The target is a HEAT repeat domain-containing protein from Hyphomicrobiales, possibly a single domain of it: MLTGGHPNSLGRTLDVVECVLDDHERFEELYQCYFSDDEVVRLRTSNAIRRVFKEHPEWFEDYVERLMTEITQIDQPSTKWTLSQLWLEYRSRLTGDQMERAKEYLVVTLHEEDDWIVLNMTMKTLQHFVKDDPSLIPKIAERARLLAKDRRNSVAKGAVKLLNAAGEPVDLLK

The starting design is a 64-residue minibinder: NLTELLEEFKKALEEKAENGTIEEAIALFYEYADIFADQLDDDDDDEFFNFPEKFQDVFFEVIQ

Predicted starting complex, target first:
Amino acid sequence: MLTGGHPNSLGRTLDVVECVLDDHERFEELYQCYFSDDEVVRLRTSNAIRRVFKEHPEWFEDYVERLMTEITQIDQPSTKWTLSQLWLEYRSRLTGDQMERAKEYLVVTLHEEDDWIVLNMTMKTLQHFVKDDPSLIPKIAERARLLAKDRRNSVAKGAVKLLNAAGEPVDLLK
Amino acid sequence: NLTELLEEFKKALEEKAENGTIEEAIALFYEYADIFADQLDDDDDDEFFNFPEKFQDVFFEVIQ
């Protein structure tokens, strides 16, 4: 299903979402597509799961432990940036321990990744988290200052916004 | 604007789908996403946060 072509409008991703919305058991089938060896299938899966969680945020609570233990291991940019989006969107549904693991994920991802979309979704999420948890600031400030000088405009702008949210000085001389 | 950029992305992607590789199609996604991100005002936080989904929808329409 996720591997098939579809010429109509938004294609088979929306067909899968609609099929899943009525059936939690079909959501498990969708989740298993994260483990496909086909990168396009995995790309579709990240998109579809985020769309389903918008309609069924309580299903996020059912899957968050597995997202944090299994899906964080997938080395694909779209999977990584979608996880950063989910941590922000559903932050009110995280337990204290889950919140700390989400923060660790964001710090590690900010330091280890270079994909500009991954970096920006991670920095956008961190902008919100640093306001509530200043202990994050020393963990990210040096990396954010380097990213603020990045040649890629969107990365530099995202890092400046993160530094401003953290109350950290910004030096834009490049 | 976003609508025009998505239409240009779709046309470019359709040409690549006929005679290119999946890697080239993914590179087009990043190229057009980057153009869009450069055009956004600093005040468009929600649009920036959700933009990948819009380009992915076009990608899935063509690459399906």

The site is mostly helical. It offers nonpolar surface at Val40, Leu43, Trp81, Trp116, Ile117 and Met121, and positive charge at Arg50, Arg51, Lys54, Lys124, Lys157 and Lys161. The binder meets it mainly with its second and third helices. All structures and binding changes here come from computation, and none has been observed experimentally.

## Trial 1: Ile26Met and Gln56Glu

With Ile26Met and Gln56Glu, predicted binding is stronger, and this design becomes the incumbent. Position 26, in helix 2, only grazes the target before and after. In helix 3, Gln56 hydrogen-bonds to the target's Asn47; Glu56 keeps that bond, adds one to Trp81 and rests against Leu43. A carboxylate is a good acceptor for tryptophan's NH, so Glu56 is the likelier contributor, though neither swap is tested alone.

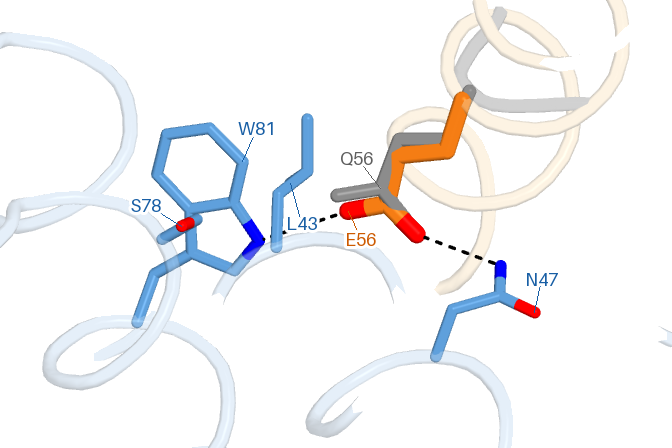
Gln56Glu with the target's Leu43, Asn47 and Trp81, showing the old side chain in gray, the new one in orange and target residues in blue. In every panel, a dashed line is a polar contact in that particular model; only those that persist from model to model count as bonds in the text.

## Trial 2: Asp57Glu

Asp57Glu leaves predicted affinity about level and is not kept. Either acid at this helix 3 position touches the target's Leu10 and forms a salt bridge with Arg51. The longer one loses the hydrogen bond to Asn47, and the binder's Glu56 lets go of Trp81, but a new backbone bond from the binder's Ile63 to the target's Arg44 may compensate.

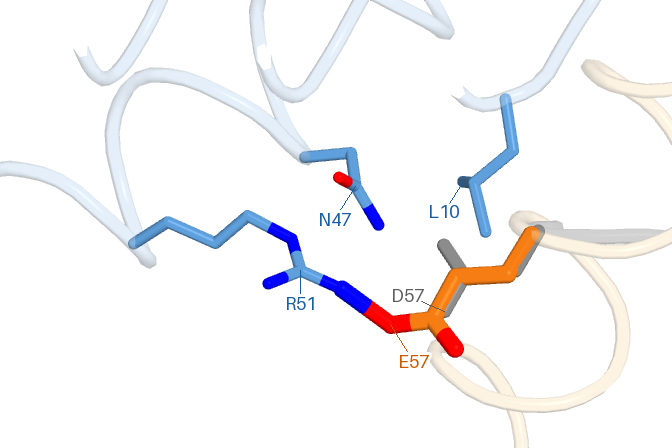
Asp57Glu with the target's Leu10, Asn47 and Arg51.

## Trial 3: Glu18Gln and Phe60Tyr

Glu18Gln with Phe60Tyr comes out far behind in the prediction, so both are dropped. Position 18, in helix 1, stays clear of the target. Phe60, in helix 3, lies against the target's Ser9, Leu10, Leu43, Arg44 and Asn47. Tyr60 leaves Ser9 and Leu10 for Thr13 and hydrogen-bonds to the backbone of Leu43 and Arg44, while the binder's Asp57 loses its bond to Asn47. The added hydroxyl may force an awkward fit despite its new bonds.

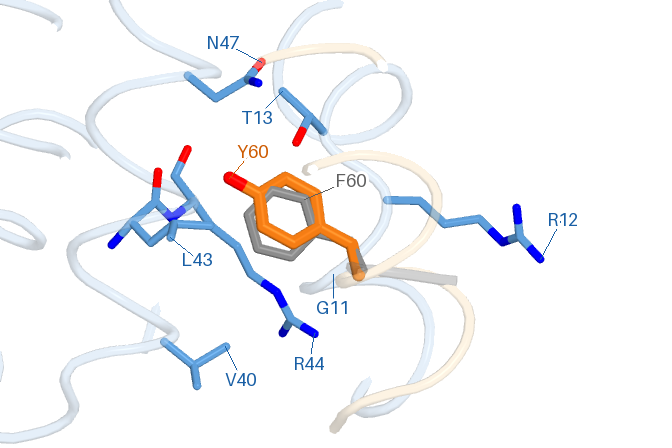
Phe60Tyr with the target's Thr13, Leu43, Arg44 and Asn47.

## Trial 4: Ala17Met and Tyr30Met

Ala17Met plus Tyr30Met is predicted to diminish binding greatly and is discarded. Position 17, in helix 1, has no lasting target contact. Tyr30, in helix 2, sits against the target's Trp116 and Ile117 and hydrogen-bonds to Asp115. Methionine keeps the nonpolar contacts but has no hydroxyl to offer Asp115, a plausible cause of the drop. The binder's Asn50 and Glu56 also lose hydrogen bonds.

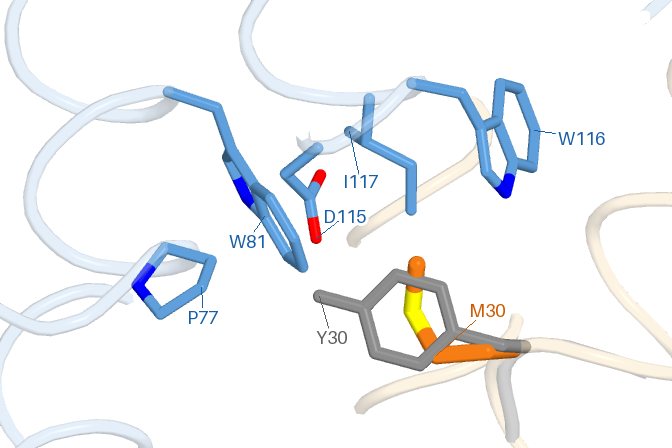
Tyr30Met with the target's Asp115, Trp116 and Ile117.

## Trial 5: Ala33Thr and Glu53Gln

After Ala33Thr and Glu53Gln, predicted affinity falls steeply, and the incumbent stays. Thr33, in helix 2, meets the target's Trp116 as alanine does. Glu53, in helix 3, forms salt bridges with the target's Arg50, Arg51 and Lys54, whereas the similarly sized but neutral glutamine only brushes that patch. Lost charge is the likeliest explanation, although threonine may share the blame.

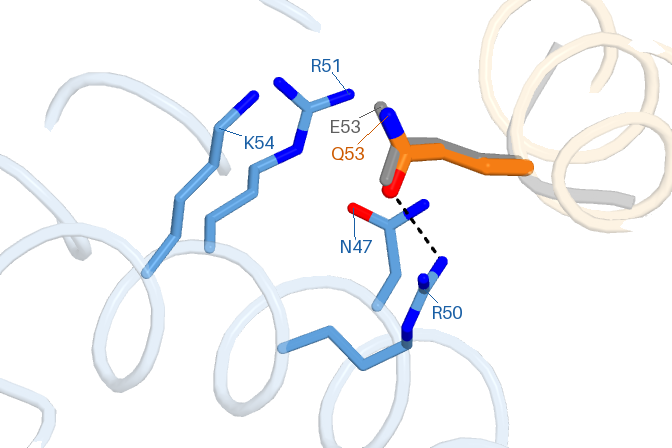
Glu53Gln with the target's Arg50, Arg51 and Lys54.

## Trial 6: Asp45Glu and Glu61Asp

Asp45Glu and Glu61Asp, both in helix 3, make little difference to predicted binding and are set aside. Asp45 forms salt bridges with the target's Lys124 and Lys161, while Glu45 here merely leans on Lys124. The shorter Asp61 gives up the target's Leu10 and skims Asn8 and Ser9. The contacts do not explain why these losses cost so little.

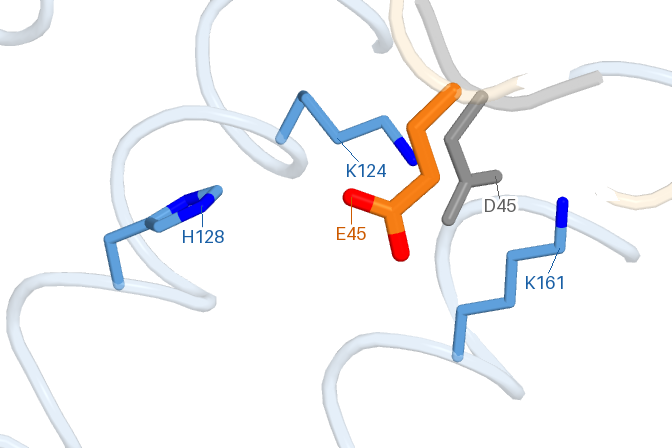
Asp45Glu with the target's Lys124 and Lys161.

## Trial 7: Asp34Asn

By the model, Asp34Asn is about as likely to bind as the incumbent, which remains. Asp34, in helix 2, lightly touches the target's Trp116 and Ser154, and Asn34 settles against Trp116. With no salt bridge to lose, this charge appears dispensable.

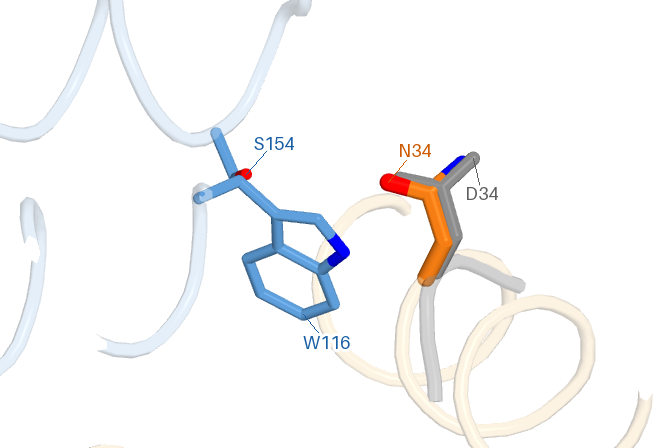
Asp34Asn with the target's Trp116 and Ser154.

## Trial 8: Ile22Leu and Glu53Lys

Ile22Leu with Glu53Lys gives much weaker predicted binding and is rejected. Leu22, in helix 2, preserves isoleucine's contacts with the target's Glu39 and Val40. Lys53 forfeits glutamate's salt bridges and puts a positive charge beside the target's Arg51. Together with trial 5, this suggests that the basic patch needs an acid opposite it.

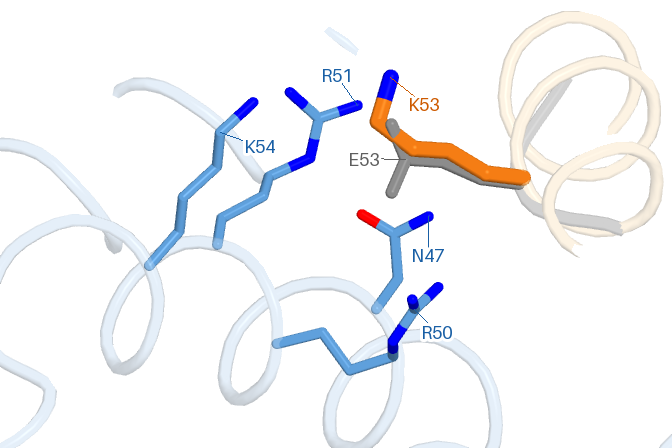
Glu53Lys with the target's Arg50, Arg51 and Lys54.

## Trial 9: Leu5Ile and Asp45Glu

Leu5Ile with Asp45Glu comes out ahead in the prediction, and both swaps join the incumbent. Position 5, in helix 1, makes no steady target contact with either residue. Unlike in trial 6, Glu45 retains aspartate's salt bridges to the target's Lys124 and Lys161. Since the partners are unchanged, the contacts leave the gain unexplained, and neither swap can be credited alone.

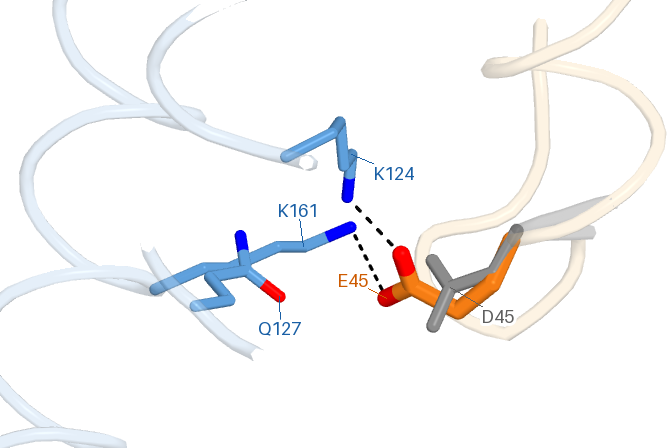
Asp45Glu with the target's Lys124, Gln127 and Lys161.

## Trial 10: Glu47Leu

Predicted affinity holds steady with Glu47Leu, which is not adopted. Although this position is in helix 3, neither side chain engages the target, so the added nonpolar surface presumably has nothing to cover. The neighbouring binder residue Phe48 loses touch with the target's Met121 at no evident cost.

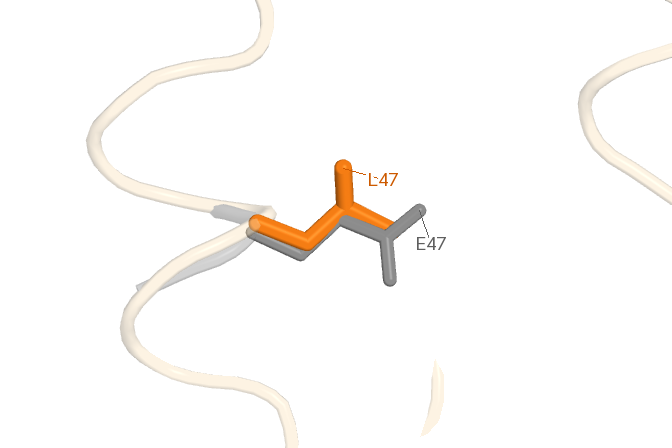
Glu47Leu, with no target residue near enough to draw.

## Trial 11: Glu24Asp

Glu24Asp has no clear effect on predicted binding, and the incumbent stands. The swap shortens a helix 2 side chain while keeping its charge, and neither version has a stable partner on the target.

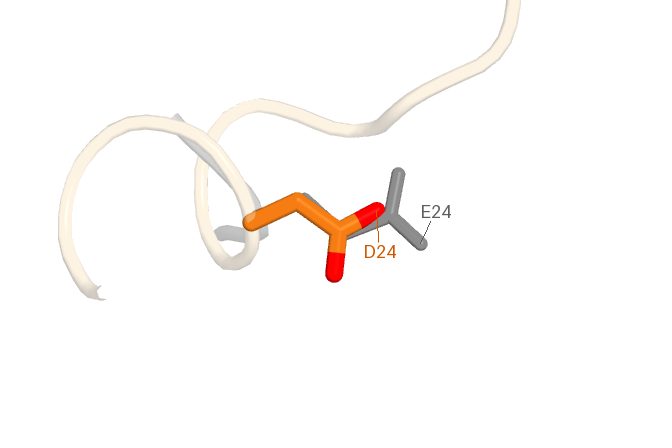
Glu24Asp, with no target residue within drawing range.

## Trial 12: Phe60Leu

Phe60Leu is predicted to boost binding, and it is carried forward. Leucine keeps the ring's contacts with the target's Leu43, Arg44 and Asn47 but gives up Ser9 and Leu10, including backbone hydrogen bonds. Elsewhere, the binder's Tyr30, Pro52 and Ile63 gain contact with the target's Trp81, Ile117 and Val40, respectively. This swap comes alone, so the credit is its own. A smaller side chain may let the binder seat more closely, which also fits the poor showing of tyrosine.

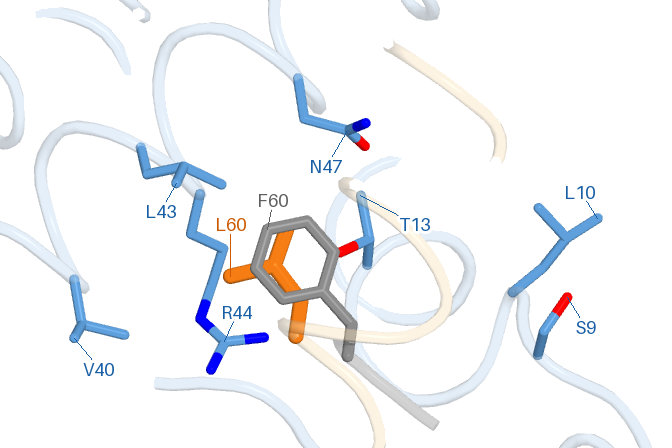
Phe60Leu with the target's Ser9, Leu10, Leu43, Arg44 and Asn47.

## Trial 13: Tyr30Phe and Phe59His

With Tyr30Phe and Phe59His, the design is far less likely to bind, by the model, and is discarded. No reliable bound arrangement emerges, so the new contacts are unknown. Phe30 lacks the hydroxyl that bonds to the target's Asp115, echoing trial 4, and His59 puts a polar ring where helix 3 covers the target's Val40 and Leu43. Either or both could be responsible.

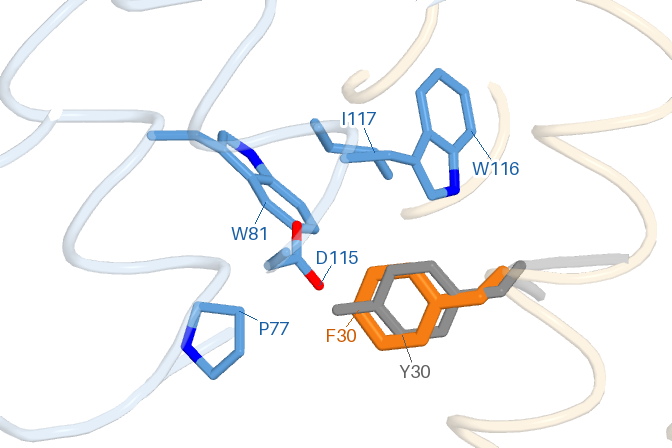
Tyr30Phe with the target's Trp81, Asp115, Trp116 and Ile117.

## Trial 14: Ile22His

Ile22His comes out roughly even in the prediction and is not retained. Isoleucine touches the target's Glu39 and Val40, and histidine only Val40. This end of helix 2 seems to tolerate a more polar side chain.

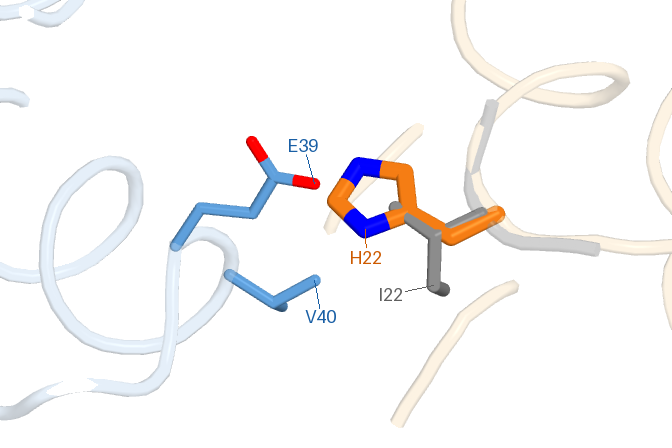
Ile22His with the target's Glu39 and Val40.

## Trial 15: Lys10Arg

Lys10Arg leaves predicted binding essentially unchanged, so the incumbent keeps lysine. One positive side chain replaces another in helix 1, and neither holds a contact with the target.

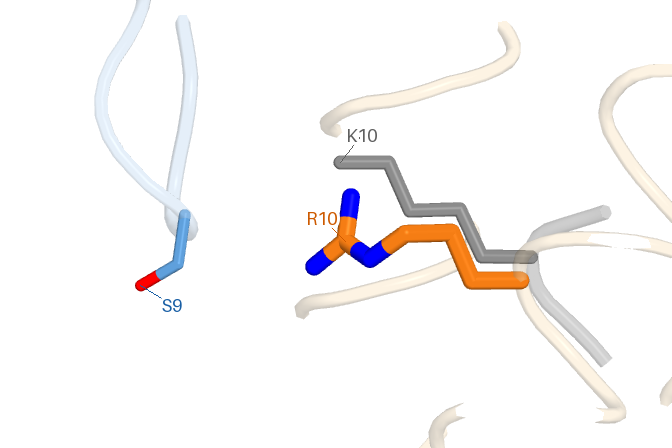
Lys10Arg with the target's Ser9.

## Trial 16: Lys10Arg and Ala17Lys

Combining Lys10Arg with Ala17Lys barely moves predicted affinity, and neither is kept. Both helix 1 positions remain out of steady contact with the target. The binder's Gln64 loses a hydrogen bond to the target's Arg12, apparently with little consequence.

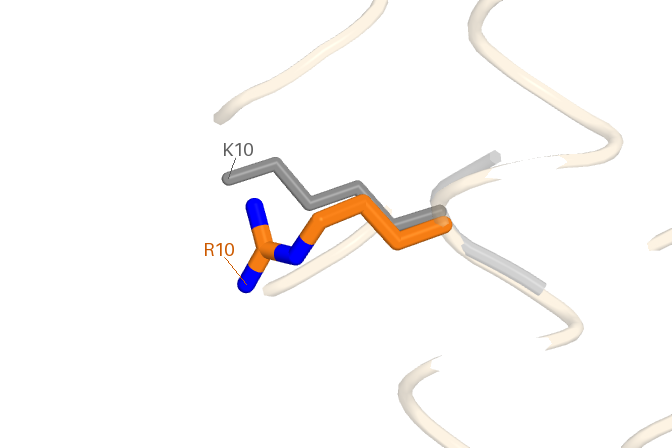
Lys10Arg, with no target residue close enough to be shown.

## The resulting design

The best design is the one from trial 12, carrying Leu5Ile, Ile26Met, Asp45Glu, Gln56Glu and Phe60Leu. Its predicted binding is much stronger than the starting design's, and its interface is modelled with confidence.

Its sequence is: NLTEILEEFKKALEEKAENGTIEEAMALFYEYADIFADQLDDDDEDEFFNFPEKFEDVFLEVIQ

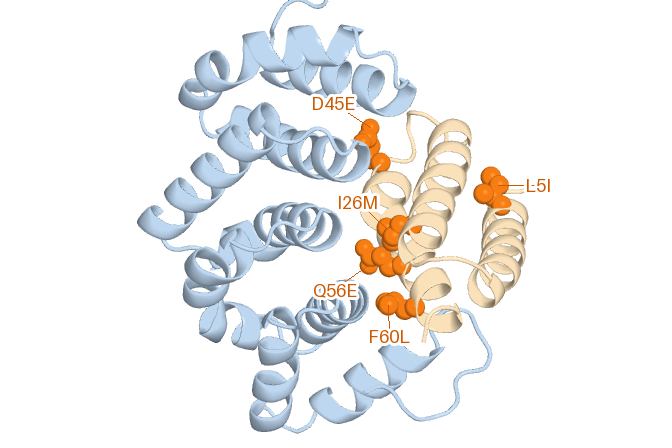
The whole final complex, with the target in pale blue, the binder in pale orange and the side chains that differ from the start as orange spheres.

## What the target wants

The predictions favor a nonpolar centre bordered by acids. The binder's Phe29, Phe48, Phe49, Phe51 and Pro52 cover the target's surface around Trp81, Trp116, Ile117 and Met121, though no trial varies them. Beside them, tyrosine appears to suit position 30, supplying both a ring for packing and a hydroxyl for the target's Asp115. Near the target's Val40 and Leu43, the favored binder residues are phenylalanine at 59 and the more compact leucine at 60.

Among the binder's acids, the case is strongest for Glu53, facing the target's Arg50, Arg51 and Lys54. Glu56 accepts hydrogen bonds from the target's Asn47 and Trp81, an acid of either length at 57 pairs with Arg51, and Asp42 and Glu45 reach the target's lysines at 157, 124 and 161. Binder positions 10, 22, 24, 34 and 47 tolerate swaps but show no predicted gain.

The predictions argue against a neutral or positive residue at binder position 53, removing the hydroxyl at 30, histidine at 59 and tyrosine at 60. Each of those warnings is an inference from paired swaps, best supported at 53 and 30, where different replacements point the same way.